# Designing a minibinder for a serine/threonine protein phosphatase

The target is a serine/threonine protein phosphatase from Alphaproteobacteria, or possibly one domain of it.

Target sequence: MLNAKAPEGIRIYAVGDIHGRADLLDRLAQRIGADLAASPVKEAMTVFVGDYVDRGVDSRGVLERLARAEFPTRIVALRGNHEEAMLRFLDDATALPQWVMFGGLMTLVSYGVDPGAQMRRGGAQAVQAAFLAHFPESHRRFLEATAYCAEYGDYFFCHAGVRPHVPLEQQDPGDLMWIRYEFLEYKGDFGKVVVHGHTPHTKAENLANRINVDTHAFRSGVLTAVALEGEERRFIDTAH

Starting binder sequence: DIMRFLVERFMDFLDNIDFDDEDAIKYIREFIDKLKKYIKDNGLENEDLDDLFEFFLEMVEEMYKERRRYFR

Modelled complex:
Amino acid sequence: MLNAKAPEGIRIYAVGDIHGRADLLDRLAQRIGADLAASPVKEAMTVFVGDYVDRGVDSRGVLERLARAEFPTRIVALRGNHEEAMLRFLDDATALPQWVMFGGLMTLVSYGVDPGAQMRRGGAQAVQAAFLAHFPESHRRFLEATAYCAEYGDYFFCHAGVRPHVPLEQQDPGDLMWIRYEFLEYKGDFGKVVVHGHTPHTKAENLANRINVDTHAFRSGVLTAVALEGEERRFIDTAH
Amino acid sequence: DIMRFLVERFMDFLDNIDFDDEDAIKYIREFIDKLKKYIKDNGLENEDLDDLFEFFLEMVEEMYKERRRYFR
């Protein structure tokens, strides 16, 4: 959809996977603030596409900023597969190994949990109990309030992508959080331009049917947003 | 601080492991042994780190079982 439009009078920023890089979130917030000052707009908002936690060093810090809405615009937070895994572990201690595979050990440590000591003391249930003891209610409310998708104008926002040949209003939450190559390799029209993360690239992708804002921030040091206004698409990042 | 460092090194290593490789567990044990050696060579040994290393191995073995059951 080459002529996709944001809603009249609104600039929408969409931010890629943060993965515990609170430092990059702060830097991007400053750059979005500067962008708003240099090019004022009647209304602005920011969509975070998910994957706030795991891998990077400061997942607690990322969630604290987002839960307090410490950002130059109002925010909409979507659910990534890492948030779903974390929520599952909060409810079911046996989910610990899967969450560790996704980098959840760094999240536990960021909240002050000693996973080795807790595992020895009482297994996965002790790790879960220690995490719950350090996990603020405001952070839990933020995670539980995340949506699987959002729509604004001609843009559809989700963490991972959409399943081709399925209407956007009928997309499965599992696909919205996990899909990769079926979505990425599809060249057809989805009815809206899909703005997503989940599958990292060294540079953001700007295609006719989708925009990928995941620039592998936790390793690259480059956290990326796209600014959508009218028919314009432009990228802001933490490089330079 | 040392715990955060070890967790970071372990997670970085896991990102490069092919869990479909039948030798994946062997490579992970070898890496854990390298971390243990680093701790010993720098005089940083303590019981909490031993618990962390056992935790690393236990979780990886469980992840390997879960991957074979649920992902392939």

All structures and binding effects described here are predicted by computation, and none has been measured.

## Around the target's Gly103 and Val100

Problem: The first candidate combines M11F and D51E. In the starting binder, Met11 on helix 1 rests against the target's Gly103 and Leu105, while Asp51 on helix 3 touches the target's Gly116 and forms a salt bridge with its Arg120. What do these larger side chains do?

Solution: Predicted binding is reduced, so the start remains the running best. The binder cannot be placed reliably on the target. A rigid ring may fit poorly beside Gly103, but either mutation could be responsible.

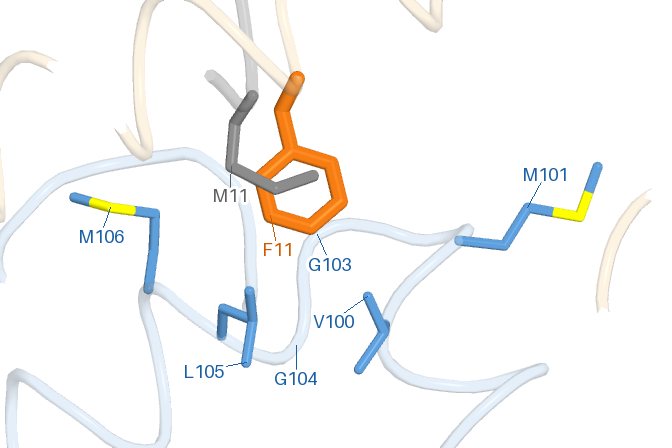
M11F near the target's Gly103 and Leu105, with the old side chain gray, the new one orange and target residues blue. The close-ups each come from a single predicted structure, whose polar contacts are dashed; the text counts only contacts that most of the models share.

Problem: M11Q gives the binder's Met11, beside the target's Gly103 and Leu105, a polar tip. How does this candidate fare?

Solution: It is predicted to bind much more tightly and becomes the running best. Gln11 hydrogen-bonds to the target backbone at Val100, Gly103 and Gly104, and touches Leu105 and Met106. Its amide probably satisfies backbone groups that methionine could only cover.

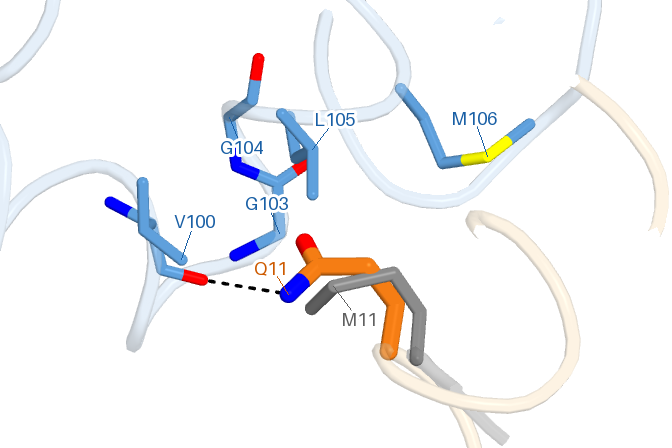
M11Q with the target's Val100, Gly103, Gly104, Leu105 and Met106.

Problem: The binder's Leu14, on helix 1, only grazes the target's Val100. What follows from L14F?

Solution: There is a large predicted loss. Phe14 reaches the target's Met101, but the binder's Gln11 loses its bonds to Val100 and Gly104, and its Val7 leaves the target's Val109. The bulky ring may shift the helix.

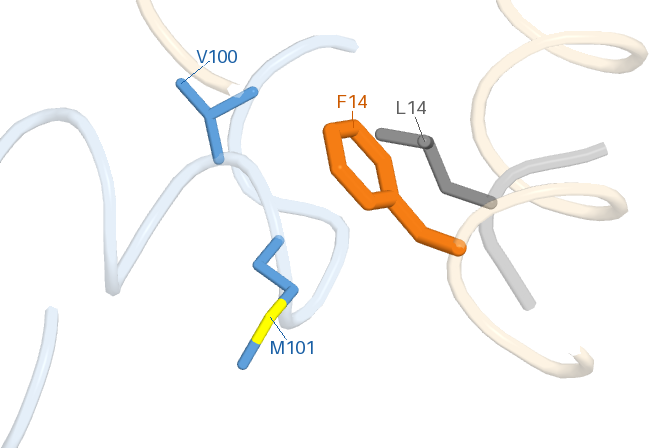
L14F beside the target's Val100 and Met101.

Problem: Also on helix 1, the binder's Phe10 brushes the target's Val100 and Leu105. Does F10M change anything?

Solution: The modelled interaction gets weaker. Met10 keeps only a faint contact with Leu105, and the binder's Gln11 and Val7 lose the same contacts as with L14F. The ring may help brace the helix.

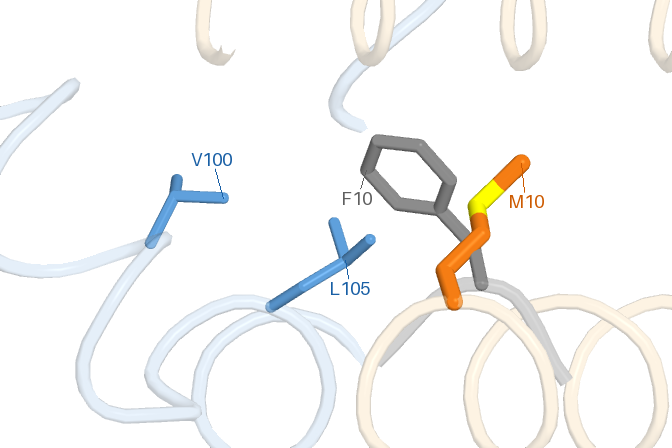
F10M near the target's Val100 and Leu105.

Problem: The binder's Gln11 bonds to the target backbone at Val100, Gly103 and Gly104. What happens with the short, branched side chain of Q11V?

Solution: Predicted binding is reduced. Val11 touches the target's Arg55, Gly103 and Met106, but its side chain cannot form hydrogen bonds, which likely explains the loss.

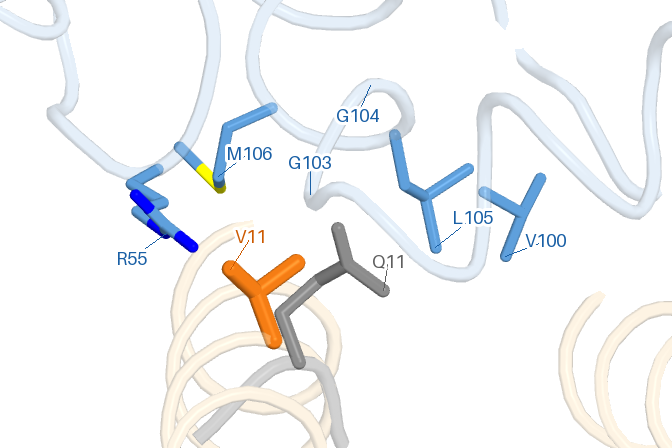
Q11V with the target's Arg55, Val100 and Gly103 through Met106.

## Helix 3 and the target's Met119

Problem: The binder's Phe55 lies among the target's Leu96, Leu105, Pro115 and Met119. How does F55V suit this hydrophobic patch?

Solution: The modelled interface deteriorates sharply, and no dependable binding arrangement emerges. Valine is hydrophobic but probably too small to span the patch.

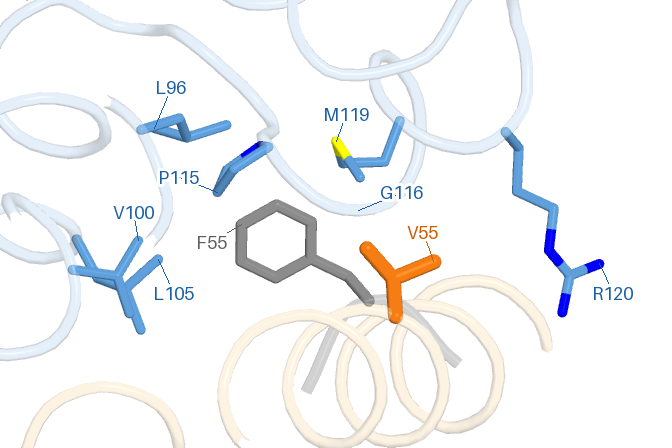
F55V among the target's Leu96, Leu105, Pro115 and Met119.

Problem: This candidate pairs F55N, facing that same patch, with E58T, where the binder's Glu58 leans on the target's Met119. What is the result?

Solution: It is predicted to bind far more weakly, and its position on the target is uncertain. Losing the ring could be enough, as F55V suggests, but the effect of E58T cannot be separated out.

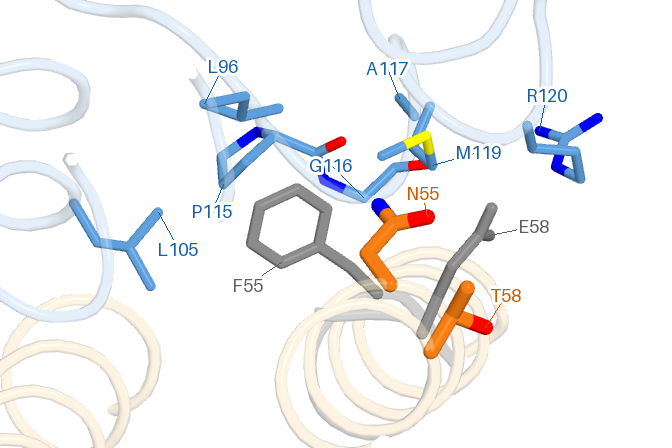
F55N and E58T, laid onto the earlier design's pose, near the target's Leu96, Leu105, Pro115 and Met119.

## Along helices 1 and 3

Problem: On helix 1, the binder's Asp15 forms a salt bridge with the target's Arg219. What does D15S do?

Solution: The modelled interaction weakens. Ser15 hardly reaches Arg219, and the missing negative charge is the likely cause.

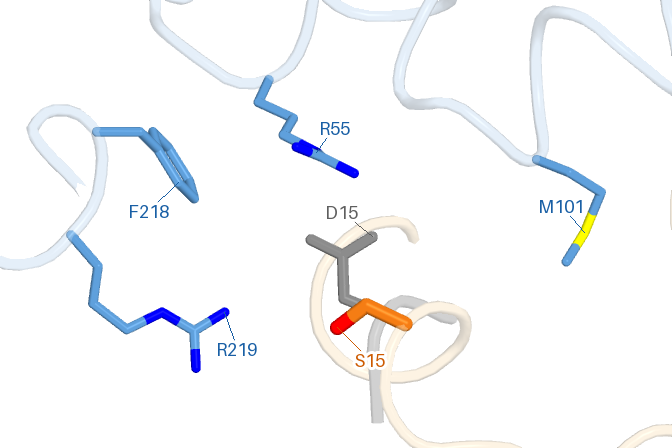
D15S near the target's Arg55 and Arg219.

Problem: Q11E keeps the shape of the binder's Gln11, which bonds to the target backbone around Gly103, but adds a negative charge. Does that matter?

Solution: Predicted binding is essentially unchanged, and Gln11 stays. Glu11 bonds to the target backbone at Gly104 and Leu105 instead. A carboxylate accepts hydrogen bonds from backbone NH groups, so either long polar side chain seems to serve.

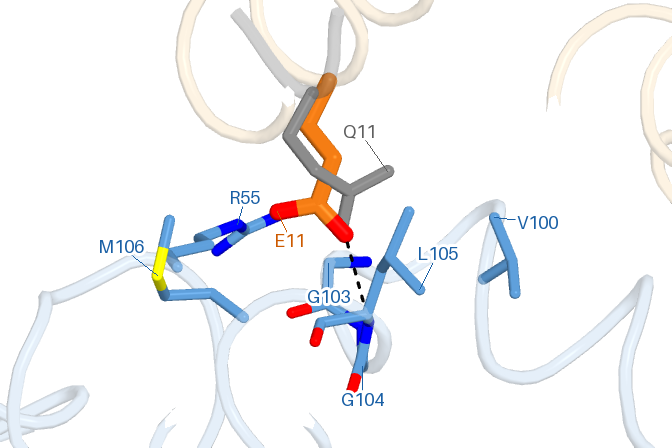
Q11E with the target's Val100 and Gly103 through Met106.

Problem: The binder's Arg68, on helix 3, has no lasting contact with the target. What comes of R68K?

Solution: The modelled interface is about as good as before, and the running best stands. Lys68 keeps the charge and likewise makes no steady contact.

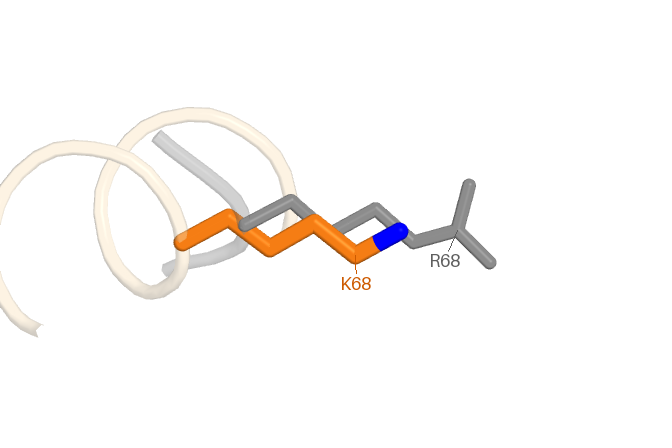
R68K, with no target residue close enough to be drawn.

Problem: The binder's Phe56, on helix 3, sits against the target's Leu105. How does F56M compare?

Solution: The result is a predicted loss. Met56 still touches Leu105, so that contact does not explain it. The binder's Gln11 loses its bonds to the target's Val100 and Gly104, hinting that the ring helps position the helices.

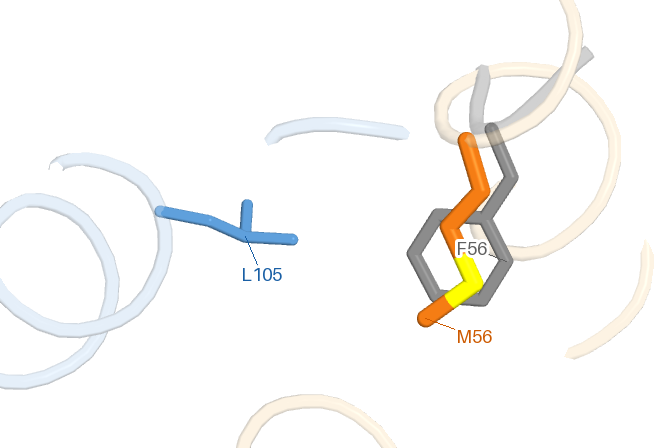
F56M beside the target's Leu105.

## Near the target's Val57 and Arg219

Problem: R4A and D15R come together on helix 1. The binder's Arg4 hydrogen-bonds to the backbone of the target's Val57, and its Asp15 pairs with the target's Arg219. How does the candidate do?

Solution: Predicted binding is greatly reduced, with no trustworthy placement of the binder. Arg15 would plausibly repel Arg219, but Ala4 also gives up a side-chain hydrogen bond, so the cause is unresolved.

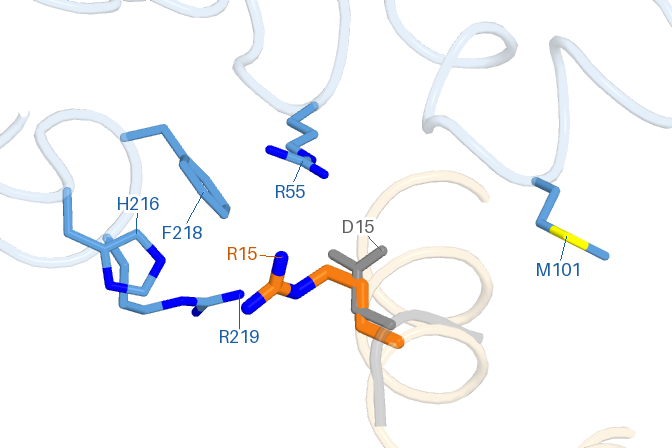
D15R near the target's Arg55 and Arg219.

Problem: The binder's Asn16 makes only glancing contact with the target's Arg219. What is the effect of N16E?

Solution: Predicted binding holds level, and the mutation is not kept. Glu16 does form a salt bridge with Arg219, which may add little with the binder's Asp15 already paired there.

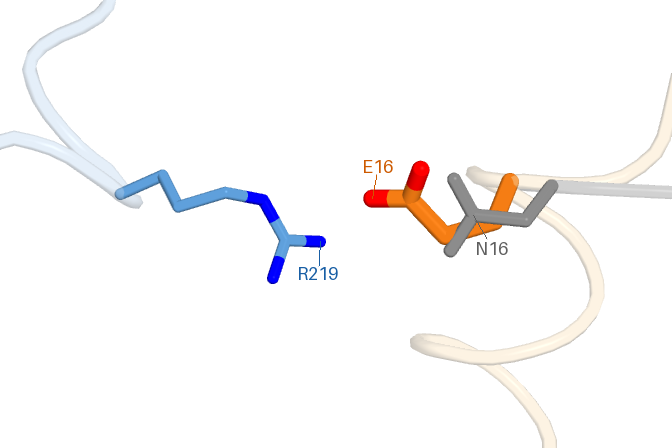
N16E beside the target's Arg219.

## From the target's Met101 to Arg120 and beyond

Problem: On helix 3, the binder's Met63 rests on the target's Met101. Where does M63L lead?

Solution: The modelled interface improves, making this the running best. Leu63 touches the target's Pro97 as well as Met101, while the binder's Leu14 reaches Met101 and its Tyr70 meets the target's Gln98. The less flexible leucine may seat this region better. The binder's Gln11 loses its bonds to Val100 and Gly104 here too, so that change alone cannot account for the earlier losses.

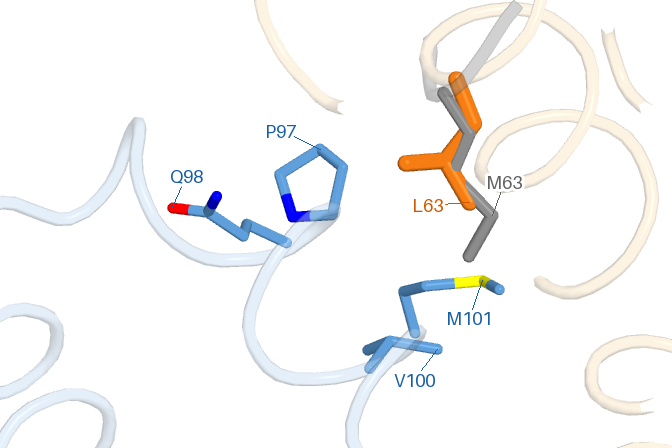
M63L with the target's Pro97, Gln98, Val100 and Met101.

Problem: The binder's Glu8, on helix 1, lies against the target's Met106. What happens when E8Q removes its charge?

Solution: The candidate is predicted to bind about as tightly and is set aside. Gln8 keeps the Met106 contact, which apparently needs no charge.

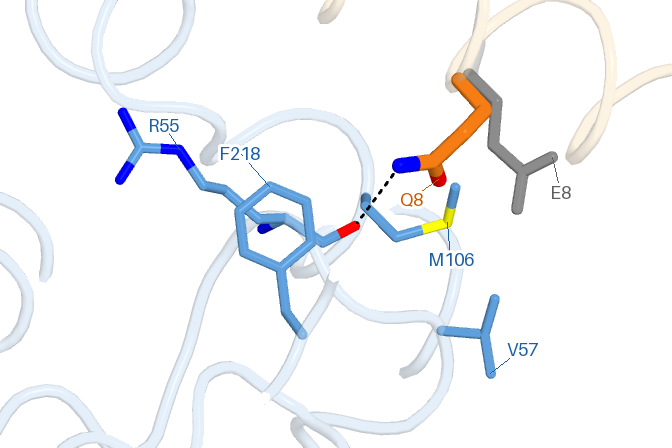
E8Q near the target's Val57 and Met106.

Problem: The next candidate carries V7I and D48R. The binder's Val7, on helix 1, touches the target's Leu105 and Met106, while its Asp48, on helix 3, has no stable target contact. What do the two do together?

Solution: The modelled interaction gets stronger, and both mutations enter the running best. Ile7 extends to the target's Val109, and Arg48 forms a salt bridge with the target's Asp114. Fuller hydrophobic contact and complementary charge may each help, but neither is tested alone.

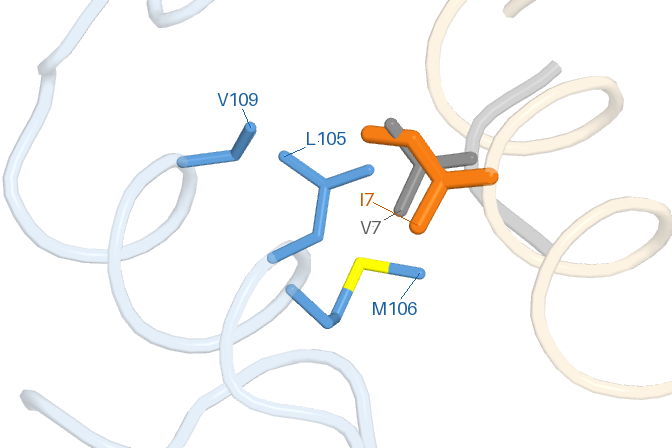
V7I against the target's Leu105, Met106 and Val109.

Problem: The binder's Glu47, on helix 3, makes a salt bridge with the target's Arg120. How does E47Q fare?

Solution: Predicted binding hardly moves, and Glu47 is retained. Gln47 only skims Arg120, suggesting that the bridge contributes little, perhaps because water competes for both charges.

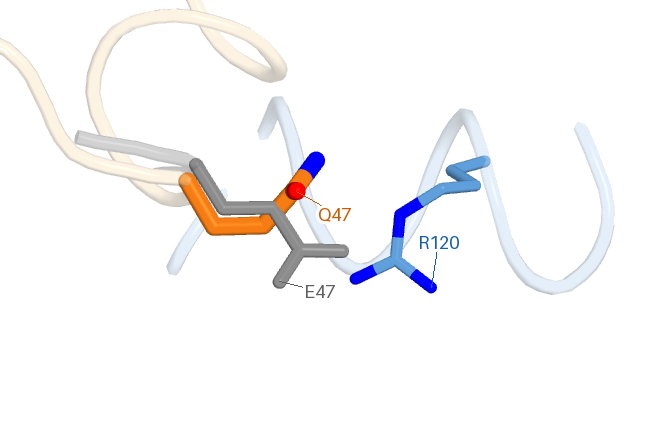
E47Q beside the target's Arg120.

Problem: The binder's Asp33, on helix 2, makes no persistent contact with the target. Does D33E affect the outcome?

Solution: There is no clear predicted gain or loss, so the running best stays. Glu33 has the same charge and also lacks a steady target contact.

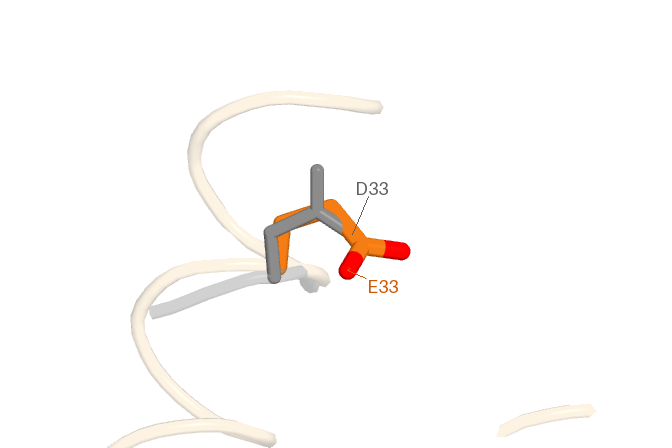
D33E, with no target residue near enough to show.

## What this target wants

The best design overall carries V7I, M11Q, D48R and M63L. It is predicted to bind much more tightly than the start, with a confidently modelled interface.

Final binder sequence: DIMRFLIERFQDFLDNIDFDDEDAIKYIREFIDKLKKYIKDNGLENERLDDLFEFFLEMVEELYKERRRYFR

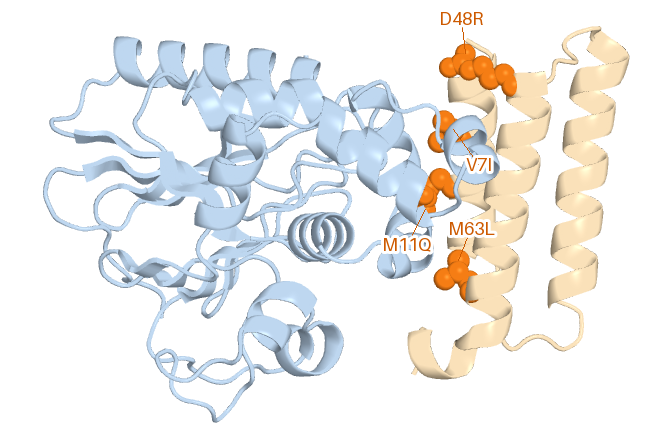
The whole final complex, with the target pale blue, the binder pale orange and side chains that differ from the start as orange spheres.

The predictions favor a long polar side chain, glutamine or glutamate, at binder position 11 to bond with the target backbone around Gly103. They also favor the large ring of the binder's Phe55 in the patch formed by the target's Leu96, Leu105, Pro115 and Met119, and leucine at binder position 63 against Pro97 and Met101.

An acid is preferred at binder position 15, near the target's Arg219 and Arg55, the latter being its partner in the final model. The binder's Ile7 and Arg48 are favored as a pair, meeting the target's Val109 and Asp114 respectively. The charges tested at binder positions 8, 16 and 47 matter little.

The predictions argue against hydrophobic residues at binder position 11, a small side chain at 55, phenylalanine at 14, methionine in place of Phe10 or Phe56, and removing the negative charge at 15.